# Side-chain changes in a helical minibinder against PhoU

The starting design was an 89-residue minibinder whose two helices lay across a largely helical face of PhoU, a phosphate-specific transport system accessory protein from Rhodanobacteraceae.

Target sequence: MDIQNHHIVKSYDAELQRLMSEIADMGDVALTQVEHSLLALEGRDATLARQVIDGDDAIDTREREVSHEVLRLLALRQPSARDLREVMAALRIASDIERIADHAVGVARLSLAMPAGEGGFPENLHALGLLTCDIVHEVLRAWRATDAALAHAVWQRDDDLDRTHAVLFHDLLARMRQTPDDAAWCTHLMFVAKNLERIGDHATNIAENVWFVVEGESGLS

Starting design: MSEERRRYIDEIEELFMEIFETDQRLSAVNALIREAIRRADEDGDDEDEGEEDMEAIRALDAIADELEDELDEAEDRAYRLAEALTRAR

Predicted starting complex, target first:
Amino acid sequence: MDIQNHHIVKSYDAELQRLMSEIADMGDVALTQVEHSLLALEGRDATLARQVIDGDDAIDTREREVSHEVLRLLALRQPSARDLREVMAALRIASDIERIADHAVGVARLSLAMPAGEGGFPENLHALGLLTCDIVHEVLRAWRATDAALAHAVWQRDDDLDRTHAVLFHDLLARMRQTPDDAAWCTHLMFVAKNLERIGDHATNIAENVWFVVEGESGLS
Amino acid sequence: MSEERRRYIDEIEELFMEIFETDQRLSAVNALIREAIRRADEDGDDEDEGEEDMEAIRALDAIADELEDELDEAEDRAYRLAEALTRAR
Repeated sequence: MDIQNHHIVKSYDAELQRLMSEIADMGDVALTQVEHSLLALEGRDATLARQVIDGDDAIDTREREVSHEVLRLLALRQPSARDLREVMAALRIASDIERIADHAVGVARLSLAMPAGEGGFPENLHALGLLTCDIVHEVLRAWRATDAALAHAVWQRDDDLDRTHAVLFHDLLARMRQTPDDAAWCTHLMFVAKNLERIGDHATNIAENVWFVVEGESGLS
Repeated sequence: MSEERRRYIDEIEELFMEIFETDQRLSAVNALIREAIRRADEDGDDEDEGEEDMEAIRALDAIADELEDELDEAEDRAYRLAEALTRAR
């Protein structure tokens, strides 16, 4: 009796740990897509941009497969069973990772659609891109390690990302009104910045769920 | 600046304000989802409360999905405006 229950619990825990590792691996692919989308944008590399767009189907498929298996594990829970927080966090984090990849595709599409411009790549957009990639990288480390302190540190960095985005947005809007011939170029960059801000928001959601799993509290402050 | 370009710039600014407001609502809903999950975890073994808690979580998830769809739709509109600006040059 106890031996059979012990084997069932071990199999469930082992399966959940494998799925959590698979979610982190999906995250590494999504981060690569973000990095490649920014390289494509800055270098005007249409081949790389198309590779990012074409690669999204694989992440979509992996997210649906992982989410289905997480939901299967949820259906196996008994009333006194395992930590609901871990199962729900895994499901939500897998969704956030897929959203991060979707926004990387958005950046790649904007790179392909961007009009010819005479201005250089804005320094604060480059800085926003680096910050976004670093936040995604660090939150995936927090997920792999179940590290609440690292998750909290990542969560705090969202303020820096939001400020950087706000400054860039206002600078581009002002430039668009002062130099209307730059309006299309500025608008594309404003939308690139918004995609990066959305990536940061999804990384912050991941951080909040890592914190939630470890500490049991519903929000960070 | 042509009247057409001025109209597009004004529409773009309004659209980004709409996106910002929707982002704030989505953040609030995500916090409510985590609170609902926390309550479900506290209720633990109570099957009647557990079913109500899961129903609440699903309802909040549906609201978050709707807000995500609103953001996606605003993004599509912004793409179309950016294309129109490119053509108007």

Binder helix 1 set F16 against target F169, M190 and F191, and I37 against target M88 and F212. Acidic residues along helix 2 paired with target R92, R99 and R198. All structures and binding effects described here were computed rather than measured. Each trial mutated the best design so far, called the baseline.

## 1. D23->E

In helix 1, binder D23 formed salt bridges with target K194 and R198, close to the acidic E197 and D201. The mutant ranked better and became the baseline. Glutamate kept only the K194 bridge in this model and remained near both acids, so its contacts do not explain the gain.

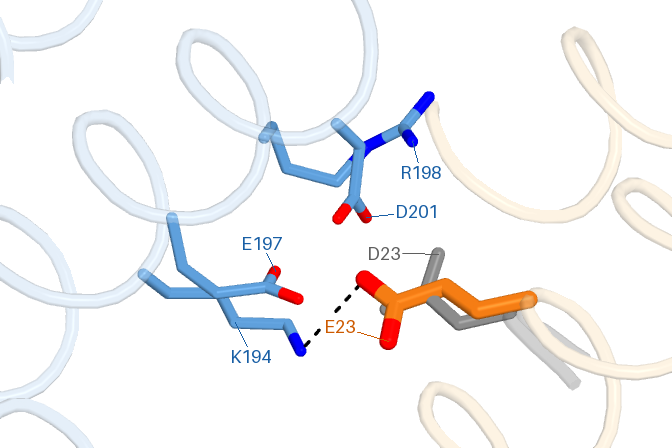
D23->E, with the old side chain gray, the new one orange and target K194, E197, R198 and D201 blue. Dashes in these pictures mark polar contacts in a single prediction; a bond that most other predictions lack is treated as absent in the text.

## 2. F16->Y, D41->F, E75->Q, A78->P

Binder F16 lay against target F169, M190, F191 and K194, and binder A78 against F191. Binder D41 and E75 paired with target R85 and R198, respectively. Predicted binding was far weaker, and the set was discarded. Y16 added hydrogen bonds to target H165 and the M190 backbone, but both salt bridges disappeared. Proline may also have strained helix 2, though no single cause was isolated.

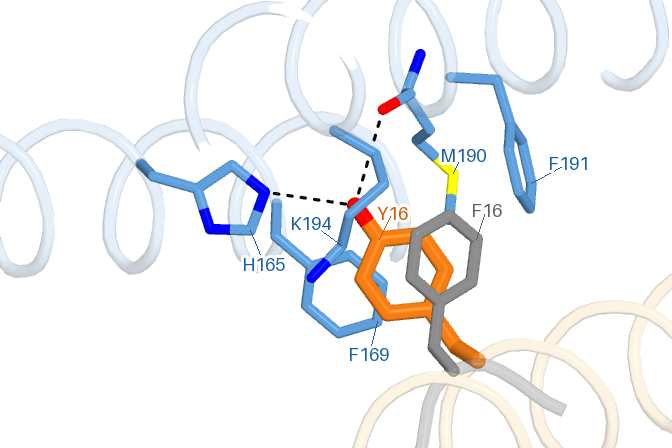
F16->Y among target H165, F169, M190, F191 and K194.

## 3. L71->K

The binder's L71, in helix 2, grazed target R198. Lysine was predicted to be harmful, so leucine stayed. The mutation placed a positive charge beside that arginine, which probably repelled it.

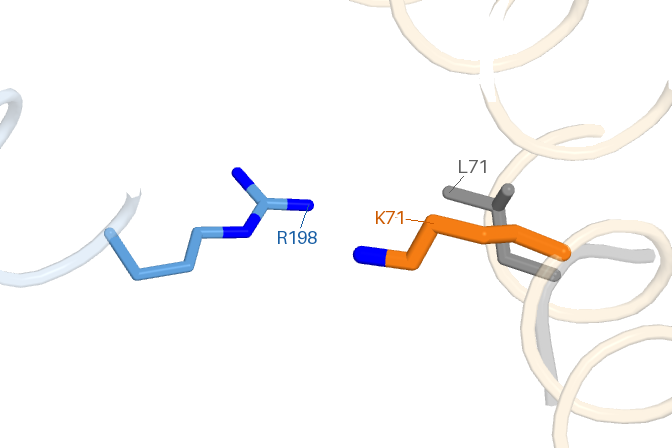
L71->K near target R198, with the old binder laid onto the new pose.

## 4. I33->L

Binder I33 rested on target R92 from helix 1. The ranking hardly moved, and the baseline stood. Leucine made the same contact, suggesting that either branched shape suits the arginine's nonpolar stem.

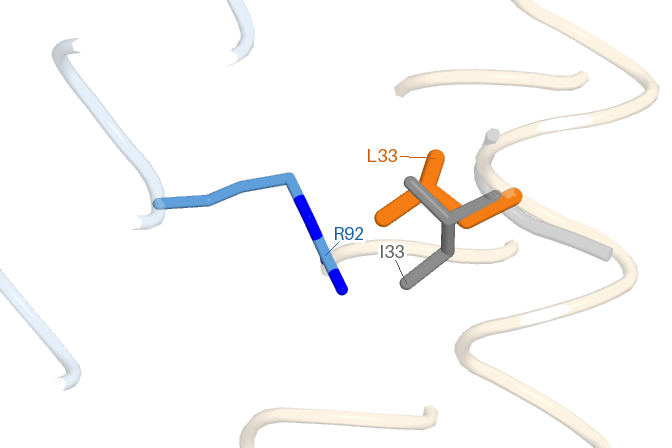
I33->L beside target R92.

## 5. I37->M

One turn further along, binder I37 touched target M88 and F212. The mutant was predicted to bind more tightly and was carried forward. Methionine kept both partners and also reached target R92, so a longer, flexible chain may fill this site more fully.

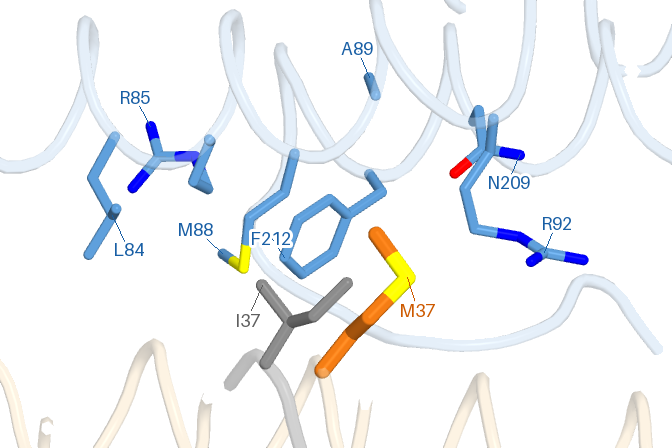
I37->M with surrounding target residues, including M88, R92 and F212.

## 6. L15->Y

Binder L15, in helix 1, made only glancing contact with target F191. The variant ranked worse and was dropped. Tyrosine found no lasting partner, and the distant salt bridge from binder D69 to target R99 was lost. The bulky ring may have shifted the helices.

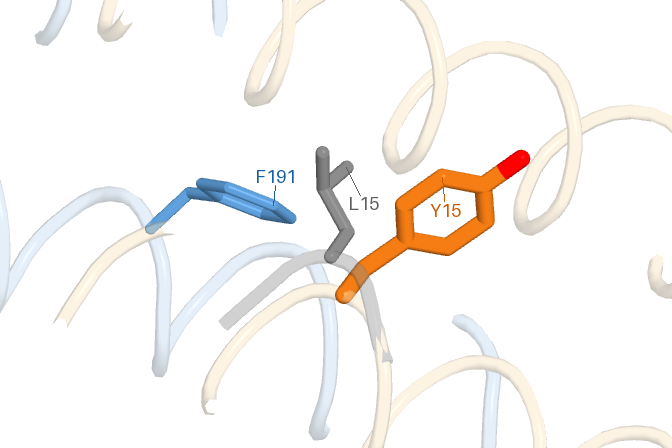
L15->Y near target F191.

## 7. M54->F, E75->F

On helix 2, binder M54 leaned on target M88, while binder E75 just reached target N195. Predicted binding was stronger, and both mutations entered the baseline. F54 settled among target L71, L74, L84, V87, M88 and L91, and F75 lay against target H103, K194, N195 and R198. Both rings probably buried more surface, but their contributions were not separated here.

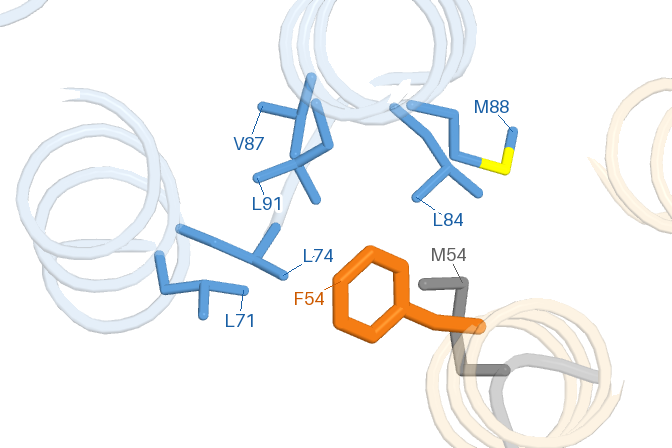
M54->F among target L71, L74, L84, V87, M88 and L91.

## 8. D41->F, F54->Y, D65->P, L85->I

Binder D41 and D65 formed salt bridges with target R85 and R99. Binder F54 occupied the nonpolar patch around target M88, and binder L85 touched target A184. The combination was predicted to bind worse and was rejected. F41 and I85 gained packing partners, but both bridges vanished, and Y54 and P65 held no stable contact. Lost charge pairs, a hydroxyl at a greasy site or a helical proline could each be responsible.

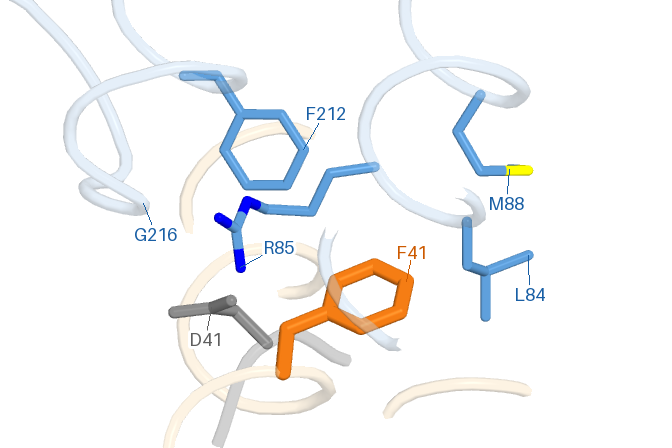
D41->F with target L84, R85, M88, F212 and G216.

## 9. T22->V, R38->Q

Neither T22 nor R38 of binder helix 1 consistently touched the target. The pair was predicted to be harmless but brought no gain and was not kept. V22 stayed out of contact and Q38 only brushed target F212 and S218, consistent with peripheral roles.

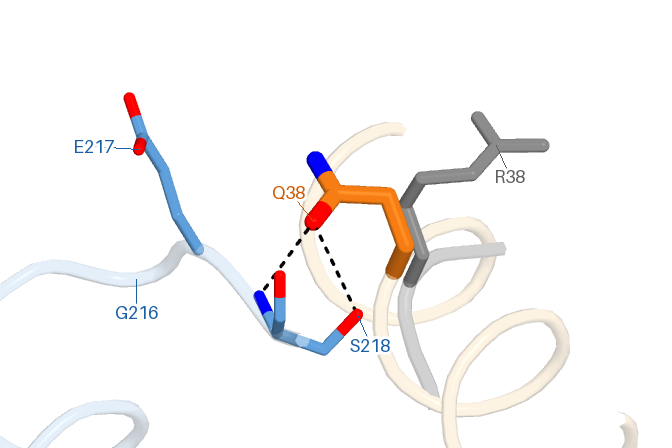
R38->Q near target G216, E217 and S218.

## 10. F75->L

Binder F75 spanned target H103, K194, N195 and R198. With leucine the design was predicted to bind more weakly, so phenylalanine remained. Of those contacts only K194 survived, and neighbouring binder Y79 lost its hold on target G106 and N195. Hydrophobicity alone seemed insufficient: a broad, flat ring probably covers these polar side chains better.

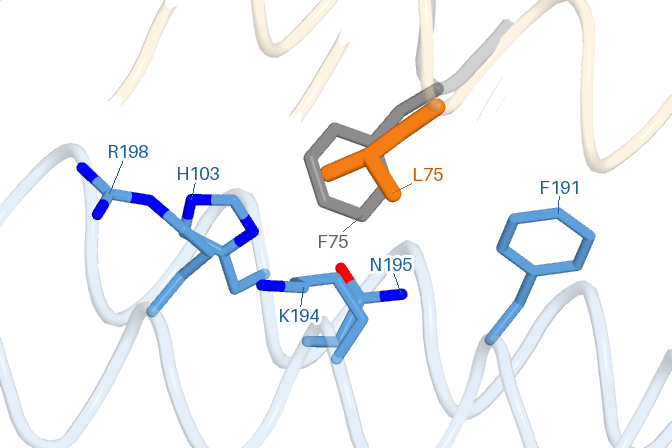
F75->L among target H103, F191, K194, N195 and R198.

## 11. E13->Q, F16->M, D41->W, F75->D

Binder E13 and D41 paired with target R177 and R85, while binder F16 and F75 filled sites adjoining target K194. This variant ranked far worse, leaving the baseline unchanged. Q13 lost contact, and W41 lay on target R85 and G216 without a salt bridge. M16 retained only target F191, and D75 scarcely reached target H103 and N195. The loss of charge pairing and aromatic packing probably added up, though the shares are unknown.

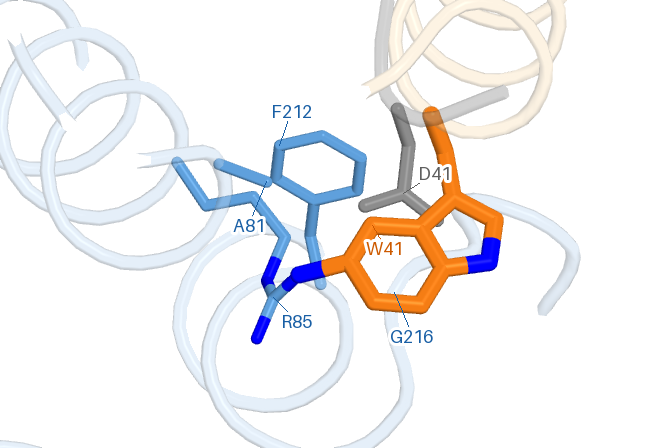
D41->W with target A81, R85, F212 and G216.

## 12. D41->S

Late in helix 1, binder D41 bridged to target R85 and touched G216. Predicted binding was essentially unchanged, and aspartate was retained. Serine hydrogen-bonded to R85 and touched target F212. A small polar residue could apparently stand in for this salt bridge, which cautions against blaming its loss alone in trials 2, 8 and 11.

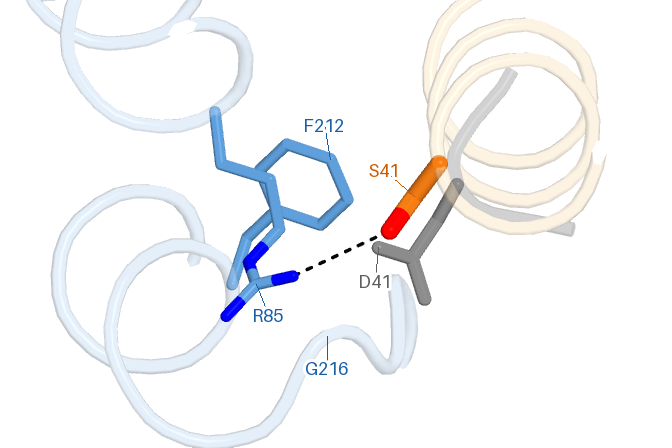
D41->S beside target R85, F212 and G216.

## 13. D72->E

Binder D72, in helix 2, paired with target R99 near the like-charged D102. The mutant ranked about level with the baseline and was not adopted. Glutamate preserved both the attraction and the repulsion, suggesting that the extra length mattered little.

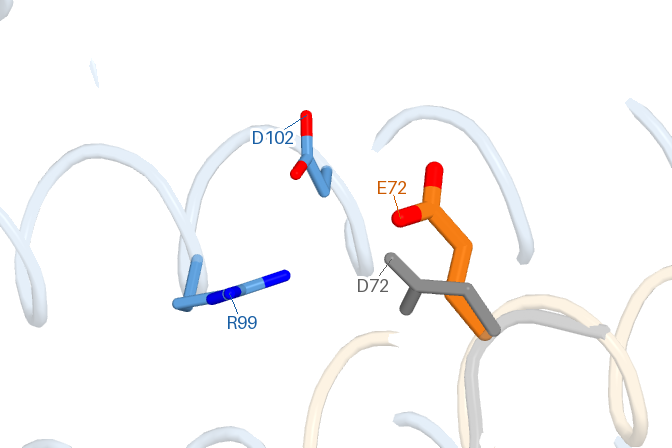
D72->E with target R99 and D102.

## 14. V29->T, G44->H, I57->V, A78->G

Binder V29 in helix 1 had no regular partner, and G44 in the connecting loop skimmed target A81. On helix 2, I57 and A78 touched target M88 and F191, respectively. Together the mutations were predicted to be helpful, and all were kept. H44 packed against A81 and made a backbone hydrogen bond to target Q78, whereas T29, V57 and G78 made little or no contact. The loop contacts are a plausible but unisolated cause, particularly as binder D45 and E47 lost theirs.

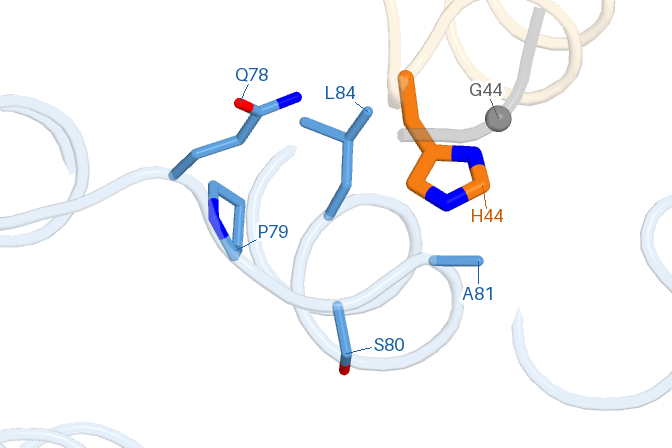
G44->H beside target Q78, P79, S80, A81 and L84.

## 15. S27->A, I63->V

Binder S27 in helix 1 and I63 in helix 2 both lacked persistent target contacts. The variant was predicted to bind about equally well, and the baseline stood. Neither replacement engaged the target, which probably explains the indifference.

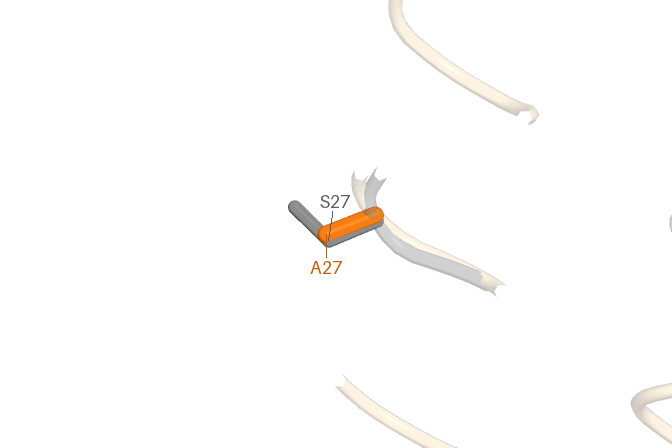
S27->A, with no target residue close enough to be drawn.

## 16. R5->T, G50->R

Early in helix 1, binder R5 touched target P180 and paired with D181, while binder G50 in helix 2 had no stable partner. The ranking stayed about the same, and neither mutation was kept. T5 lost the salt bridge and only grazed P180, while R50 reached target L84. The changes may have cancelled, or both may have been minor.

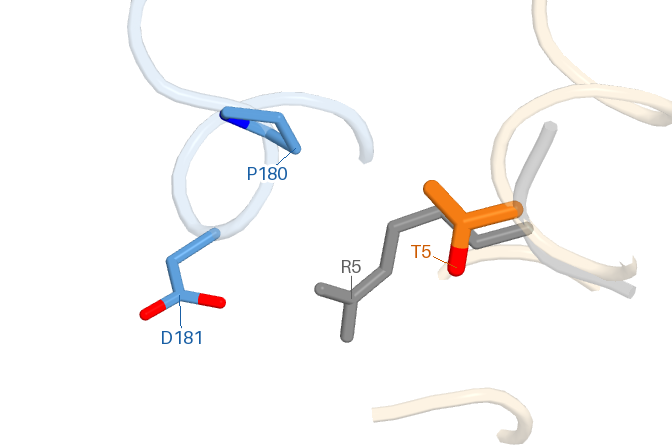
R5->T near target P180 and D181.

## The final design and what the target favors

The best design came from trial 14. It ranked far better than the start, with a confidently predicted interface, and carried D23->E, V29->T, I37->M, G44->H, M54->F, I57->V, E75->F and A78->G.

Final design: MSEERRRYIDEIEELFMEIFETEQRLSATNALIREAMRRADEDHDDEDEGEEDFEAVRALDAIADELEDELDEAFDRGYRLAEALTRAR

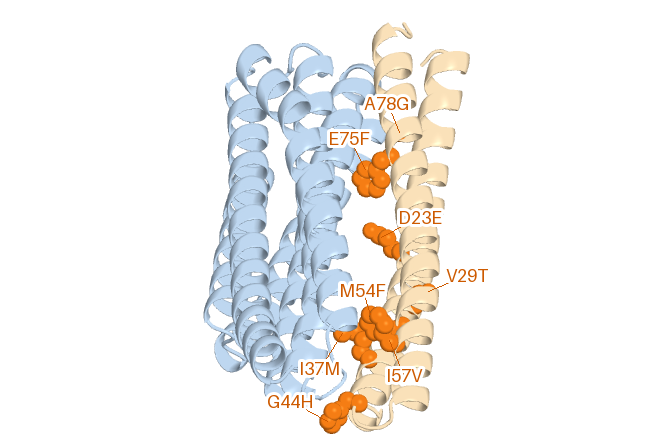
The final complex, with the target pale blue, the binder pale orange and side chains that differ from the start as orange spheres.

The predictions favor a binder that combines aromatic packing with acidic partners for the target's basic residues. Phenylalanine at binder position 75, against target H103, K194, N195 and R198, has the most direct support among the rings, since leucine alone ranked worse. Binder F16 near target F169 and F191, and binder F54 near target L74 and M88, also carry the modelled interface, although they were only changed alongside other positions. Methionine is favored over isoleucine at binder position 37, and histidine at 44 may help engage the target's Q78 loop.

Among the binder's acids, glutamate is favored over aspartate at 23, facing target K194 and R198. Binder E13 pairs with target R177, and the helix 2 row of D61, D65, E68, D69, D72 and D76 meets target R92, R99, R109 and R198. The binder tolerates leucine at 33, serine at 41 and glutamate at 72. The predictions argue against a positive charge at binder position 71 and tyrosine at 15. Less certainly, because the evidence comes from combined mutations, they also disfavor proline within helix 2 and the removal of several salt bridges or aromatic contacts at once.